The target surface covered by this binder is mostly helical, a patch of nonpolar side chains bordered by several arginines. It belongs to a DUF7344 domain-containing protein from Haloterrigena, and the binder is an 81-residue minibinder.

Target sequence: MTECPIVNRNDVEVCSCTAGNVLRLLSNARRRTVVSVLERSERDSMDVDRLVSTLADEHTDMSAETWKMELHHRHLPALEDGDVIEYDSRSGTVRYYRCKLIADVLAAVEANCSRR

Starting binder sequence: MSIEEIIKKLINAESEEEAKEALKLLAEYLEENGLPSKEELLEAIEKEINSEYISYDDDEYEVEDIIIALFALFRALFKRQ

Predicted complex (target, then binder):
Amino acid sequence: MTECPIVNRNDVEVCSCTAGNVLRLLSNARRRTVVSVLERSERDSMDVDRLVSTLADEHTDMSAETWKMELHHRHLPALEDGDVIEYDSRSGTVRYYRCKLIADVLAAVEANCSRR
Amino acid sequence: MSIEEIIKKLINAESEEEAKEALKLLAEYLEENGLPSKEELLEAIEKEINSEYISYDDDEYEVEDIIIALFALFRALFKRQ
């Protein structure tokens, strides 16, 4: 699990695992779903097309096209601004920087929701 | 107690006990007053965190999701023994 500070691809030290950053990023239910898929992945990098198909398969109330549009216009920009991901448009891959606080928050939210 | 005072108390909590007290106050506030406005809640959070941006697109956030994240975040921060 990556801890703070991390050294991003520009050799800049950043700390994304703060209460304020996590609150801002996870105050959106659909973005929590996106990050949950990234957290479950065994690898730190994921193809965006695979991310879209996984989201659509698990959440059939939204199409793959809608997920793709929301990812590119809302979620990937927000997550990148928060230094939680790095998106490489050339390869179409997302690298996810793991944070224990994000994992713990997602688990807490999921425990409440799964009982319903 | 105002939502602004509750959020200030929660964000500045330095112990599990302080966080639990603030979360209890938040729950009591919601029971007595219902959900605050999104603008009121976001403004309270922005005053305390001093982050460069909480002025993201307002349509992206719902009050219920912010409150869910607040409870989960502060339980997670102080859950560990």
């Amino acid at each position: 699990m990556t801890e703070c500070p991390i050294v991003n691809r520009n050799d800049v030290e950043v700390c994304s695992c703060t209460a304020g950053n996590v609150l801002r990023l996870l105050s959106n239910a659909r973005r929590r779903t996106v990050v949950s898929v990234l957290e479950r992945s065994e690898r730190d990098s994921m193809d965006v097309d695979r991310l879209v198909s996984t989201l659509a398969d698990e959440h059939t109330d939204m199409s793959a096209e809608t997920w793709k549009m929301e990812l590119h216009h809302r979620h990937l920009p927000a997550l990148e601004d928060g230094d939680v991901i790095e998106y490489d448009s050339r390869s179409g891959t997302v690298r996810y920087y793991r944070c224990k606080l994000i994992a713990d928050v997602l688990a807490a939210v999921e425990a409440n929701c799964s009982r319903r | 107690m105002s939502i602004e005072e509750i959020i200030k108390k929660l964000i500045n909590a330095e112990s599990e006990e302080e966080a639990k007290e603030a979360l209890k106050l938040l729950a009591e506030y919601l029971e007595e007053n219902g959900l605050p406005s999104k603008e009121e809640l976001l403004e309270a959070i922005e005053k305390e965190i001093n982050s460069e941006y909480i002025s993201y697109d307002d349509d992206e956030y719902e009050v219920e999701d912010i409150i869910i994240a607040l409870f989960a975040l502060f339980r997670a921060l102080f859950k560990r023994q």

At the start, the binder's fourth helix lies against the target's Ala19, Leu23, Ser27, Leu101, Val105 and Val109. Its third helix touches the target's Gly20 and Leu23, and the loop between these helices reaches the target's Arg24, Asn28, Arg31 and Arg74.

All structures and outcomes here are computed predictions, with nothing measured in a laboratory. Each step makes one substitution in the running best, which is initially the starting binder.

What happens when the binder's Lys38, a third-helix residue with no lasting contact to the target, changes to Glu?

Result: The variant comes out far behind in the prediction and cannot be placed reliably on the target, so it is dropped. Direct contacts do not explain this, though the charge reversal may disturb the binder's own electrostatics.

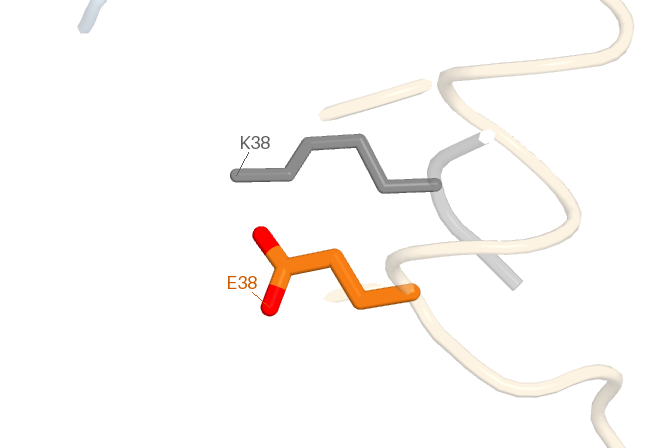
Lys38 to Glu is overlaid on the earlier pose, with the old side chain gray and the new one orange; target residues, blue in close-ups, are too distant to appear here. These views use one predicted model apiece and draw its polar contacts as dashes; the discussion ignores those that don't recur across predictions.

The binder's Tyr61, in the loop, hydrogen bonds to the backbone of the target's Arg24 and rests against its Ser27. How does Tyr61 to Trp fare?

Result: It is strongly disfavored by the calculation, and Tyr stays. No dependable binding arrangement emerges. Trp is aromatic but bulkier and has no hydroxyl, which suggests that the site depends on the particular shape or hydrogen bonding of Tyr.

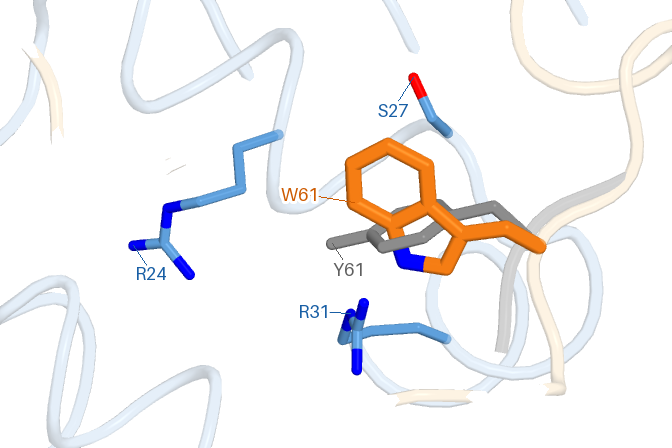
Tyr61 to Trp is overlaid on the earlier pose beside the target's Arg24, Ser27 and Arg31.

What about Leu73 to Phe in the binder's fourth helix, where Leu sits among the target's Ala19, Leu23, Leu101 and Val105?

Result: This is predicted to destabilize the complex severely, so Leu is retained. The variant's position on the target becomes uncertain. Although Phe is also hydrophobic, its rigid ring is probably too large for the space.

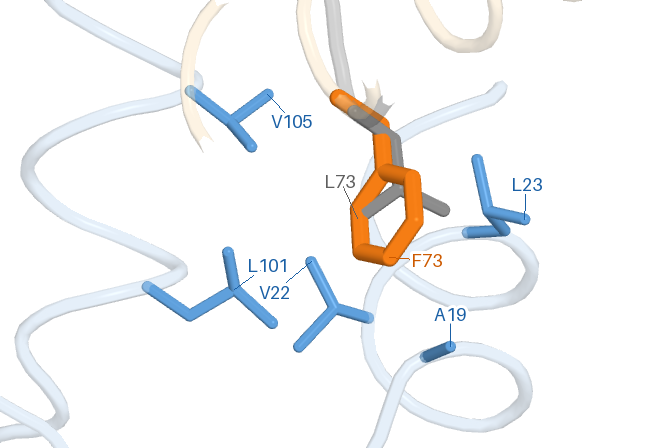
Leu73 to Phe is shown with the target's Ala19, Val22, Leu23, Leu101 and Val105.

Earlier in that helix, the binder's Asp65 touches the target's Ala29 and forms a salt bridge with its Arg32. What follows from Asp65 to Pro?

Result: The substitution is expected to reduce affinity sharply and is discarded. The calculation finds no convincing docked arrangement. Pro has neither a charge to pair with arginine nor a backbone amide hydrogen, so a lost salt bridge, a distorted helix or both could be responsible.

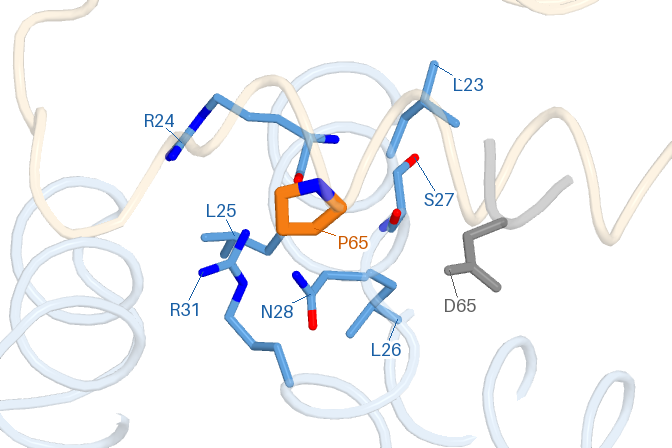
Asp65 to Pro is overlaid on the earlier pose with the target's Leu23 through Asn28 and Arg31.

How does the design respond to Ala69 to Gly, at a point where the binder's fourth helix meets the target's Ser27?

Result: It falls far behind in the prediction, and Ala remains. The binder no longer has a well-defined placement. Gly removes the methyl group and makes the backbone more flexible, which likely costs both close packing and helix stability.

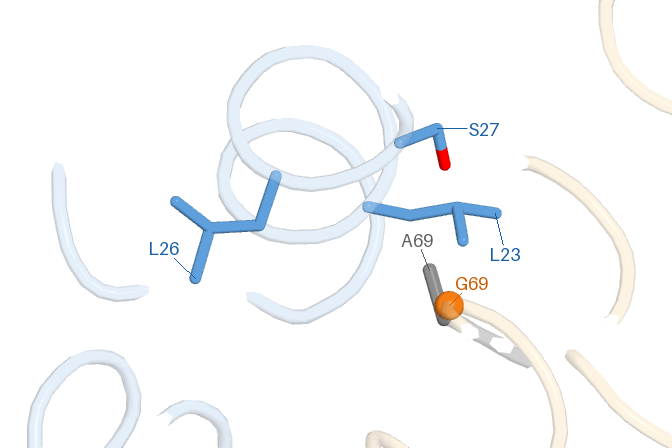
Ala69 to Gly is shown with the target's Leu23, Leu26 and Ser27.

The binder's Arg75, also in the fourth helix, only grazes the target's Asn112. What does Arg75 to Ser do?

Result: It is predicted to be neutral and is not carried forward. Ser makes no persistent contact with the target, so the light touch of Arg apparently contributes little.

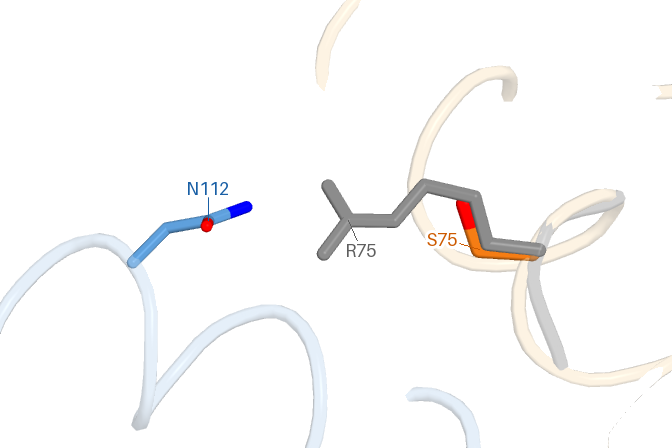
Arg75 to Ser is shown near the target's Asn112.

Next to it, the binder's Ala76 lies against the target's Asp104 and Val105. What is the effect of Ala76 to Val?

Result: The variant comes out ahead in the prediction and becomes the running best. Val touches the same target residues, and its larger nonpolar side chain probably fills the space more completely. Elsewhere, the binder's Ile49 gains contact with the target's Ala19, while the binder's Ser51 meets the target's Gly20 and makes a backbone hydrogen bond to its Arg24. The binder's Asp57 loses a salt bridge to the target's Arg74, and the binder's Tyr61 loses its bond to the target's Arg24 backbone.

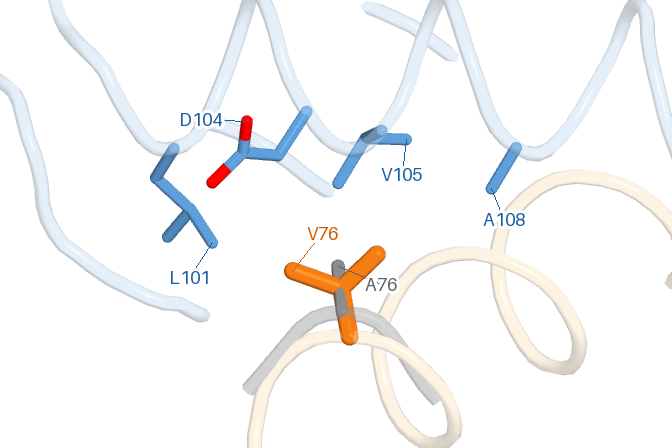
Ala76 to Val is shown with the target's Leu101, Asp104, Val105 and Ala108.

With the binder's loop residue Ser51 now touching the target's Gly20 and hydrogen bonded to its Arg24, how does Ser51 to Thr compare?

Result: The two come out about level in the prediction, so Ser stays. Thr still touches the target's Gly20 but loses the hydrogen bond, and the binder's Ile49 and Tyr56 give up some packing. These contacts seem to carry little weight.

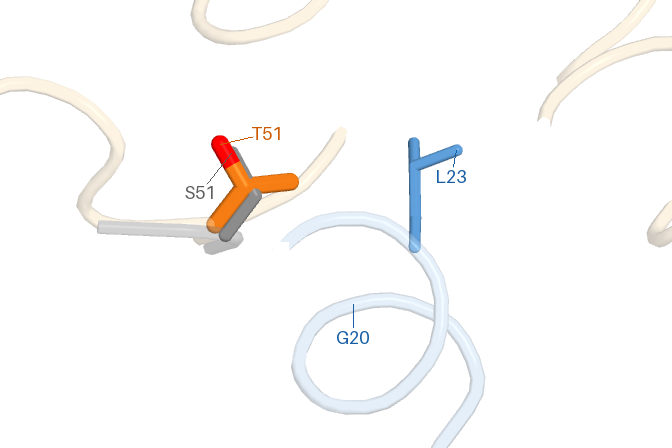
Ser51 to Thr is shown with the target's Gly20 and Leu23.

Further along the loop, the binder's Tyr56 hydrogen bonds to the target's Arg24 and leans on both that residue and the target's Ala78. What comes of Tyr56 to Asn?

Result: Predicted affinity is essentially unchanged, and the running best stands. Asn has no stable hold on the target, and the binder's Ser51 contacts disappear. However, the binder's Tyr61 regains its bond to the target's Arg24 backbone, and the binder's Leu77 reaches the target's Ala19. Either Tyr contributes little here or these shifts compensate.

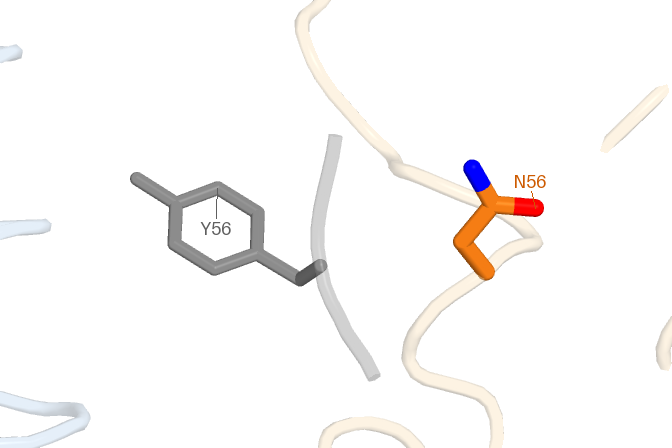
Tyr56 to Asn is shown with the old binder overlaid on the new pose and no target residue near enough to draw.

The binder's Glu60, another loop residue, makes a backbone hydrogen bond to the target's Asn28 and a salt bridge with its Arg31. Does Glu60 to Leu matter?

Result: The calculation treats it as neutral, and Glu is kept. Leu preserves the backbone bond and settles against the target's Arg74, while some contacts shift elsewhere. The salt bridge appears replaceable, perhaps because the new packing offsets its loss.

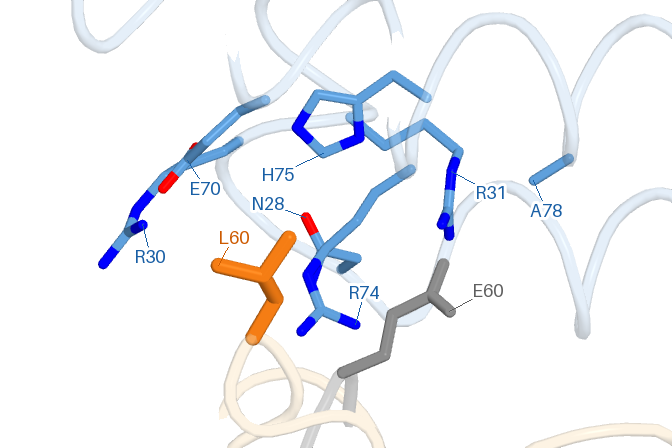
Glu60 to Leu is shown with target residues including Asn28, Arg31 and Arg74.

What if the binder's Ala69, the fourth-helix residue resting on the target's Ser27, changes to Ser?

Result: The substitution is predicted to be strongly deleterious and is set aside. Ser still touches the target's Ser27 and adds a hydrogen bond to the backbone of its Leu26. The binder's Asp57 salt bridge returns and its Ser51 contacts go, but these changes do not readily explain so large a setback. Burying a hydroxyl may be costly, and Ser, like Gly, favors a helix less than Ala does.

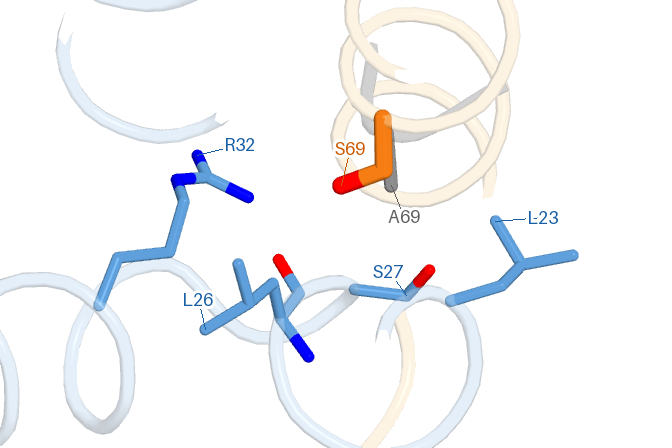
Ala69 to Ser is shown with the target's Leu23, Leu26, Ser27 and Arg32.

In the running best, the loop's Tyr61 lies against the target's Arg24 and Ser27 and hydrogen bonds to its Arg31. Where does Tyr61 to Leu leave the design?

Result: Far behind in the prediction, so Tyr is retained. Of those target partners, Leu keeps only Ser27. Taken with the Trp variant, this suggests that hydrophobic bulk cannot stand in for the ring and hydroxyl of Tyr.

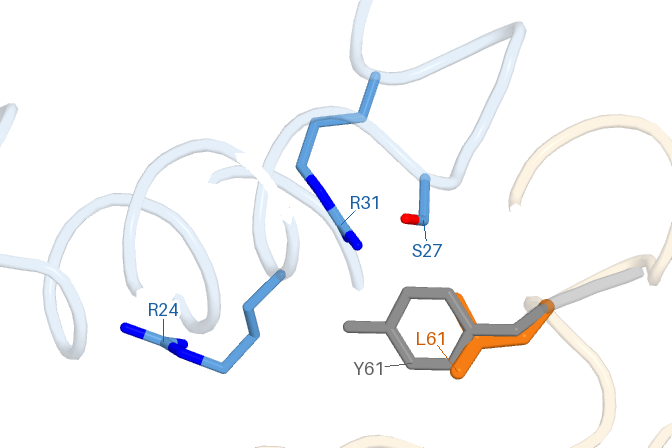
Tyr61 to Leu is shown with the target's Arg24, Ser27 and Arg31.

How does Tyr56 to Trp fare, given that this Tyr in the binder's loop touches the target's Arg24 and Ala78 and hydrogen bonds to the former?

Result: It is expected to enhance affinity, and it joins Val76 in the new running best. Trp lies across the target's Leu23, Arg24 and Ser27. Its broad ring plausibly covers nonpolar surface that neither Tyr nor Asn reaches. The binder's Ile66 and Ala72 also gain contact with the target's Ser27 and Ala108, respectively, and the binder's Tyr61 bonds to the target's Arg24 backbone again. The contacts that the binder's Ile49 and Ser51 acquired with Val76 are lost.

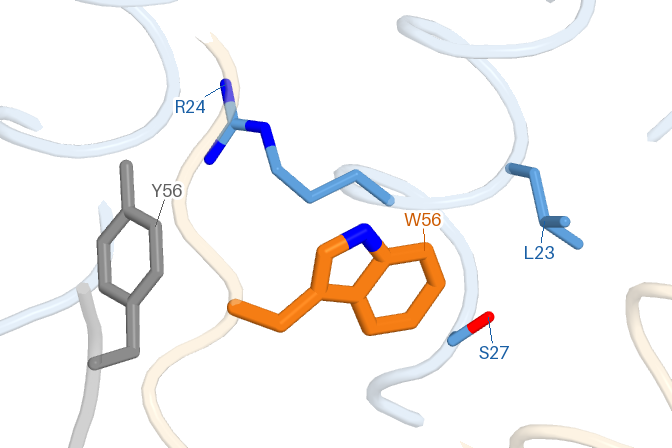
Tyr56 to Trp is shown with the target's Leu23, Arg24 and Ser27, the old binder overlaid on the new pose.

The binder's Leu77, in the fourth helix, now contacts the target's Ala19 and Leu101. What does Leu77 to Met bring?

Result: It is predicted to be neutral, leaving Leu in place. Met keeps the target's Ala19 but loses its Leu101. Meanwhile, the binder's Ile45 meets the target's Leu23, and the binder's Ala72 leaves the target's Ala108. This site seems to tolerate some variation in nonpolar shape.

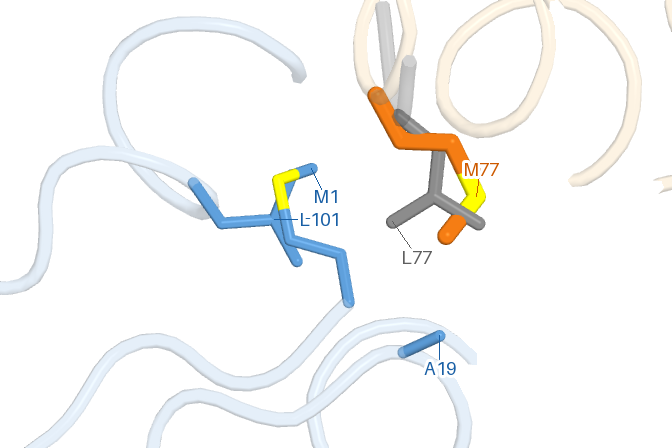
Leu77 to Met is shown with the target's Met1, Ala19 and Leu101.

What happens with Leu70 to Arg, where the binder's fourth helix presses against the target's Leu23?

Result: The change is predicted to destabilize the complex greatly and is not adopted. No trustworthy placement of the binder is found. The likely cause is a long, charged side chain forced against a nonpolar part of the target.

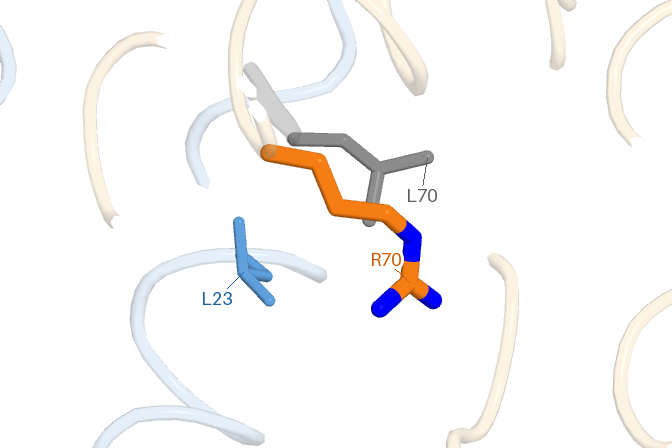
Leu70 to Arg is shown with the target's Leu23.

The binder's Glu62 sits in the loop without any consistent target contact. What is the effect of Glu62 to Gly?

Result: The calculation strongly disfavors it, and Glu stays. Gly also makes no lasting contact. The binder's Ile45 gains the target's Leu23, while the binder's Ala72 and Leu77 lose the target's Ala108 and Ala19, respectively. These modest shifts leave the outcome largely unexplained, though Gly may loosen the loop beside the binder's Tyr61.

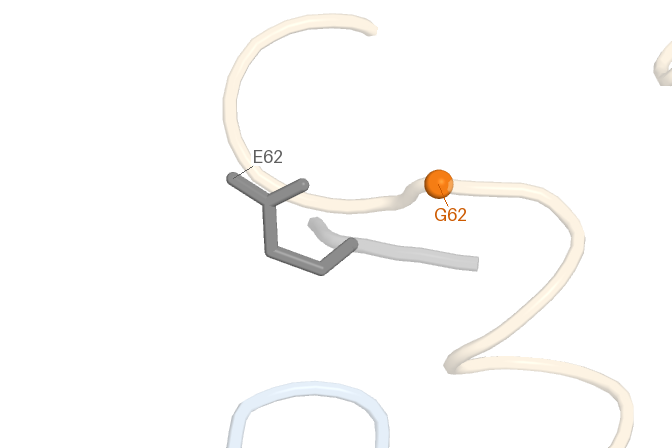
Glu62 to Gly is shown with no target residue near enough to draw.

The best design overall carries Ala76 to Val and Tyr56 to Trp. It comes out far ahead of the starting binder in the prediction, and its interface is modelled with confidence.

Final binder sequence: MSIEEIIKKLINAESEEEAKEALKLLAEYLEENGLPSKEELLEAIEKEINSEYISWDDDEYEVEDIIIALFALFRVLFKRQ

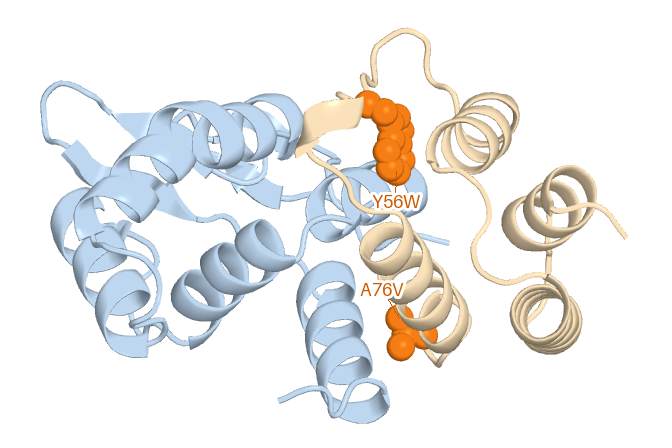
The whole final complex is shown with the target pale blue, the binder pale orange and the side chains that differ from the start as orange spheres.

Against this target, the predictions favor a helix with a closely fitted nonpolar face. On the binder, that means Ala69 against the target's Ser27, Leu70 against its Leu23, Leu73 among its Ala19, Leu23, Leu101 and Val105, and Val76 against its Asp104 and Val105. The binder's Asp65 adds a negative charge opposite the target's Arg32. In the binder's loop, the predictions favor Trp56 and Tyr61, whose rings together cover the target's Leu23, Arg24 and Ser27. Binder positions 51, 60, 75 and 77 each tolerate the one alternative tried.

The changes to avoid in the binder, according to the calculation, are Gly or Ser at 69, Arg at 70, Phe at 73, Pro at 65, and Trp or Leu at 61. Glu at 38 and Gly at 62 are also strongly disfavored, so a residue that makes no contact with the target is not necessarily free to change.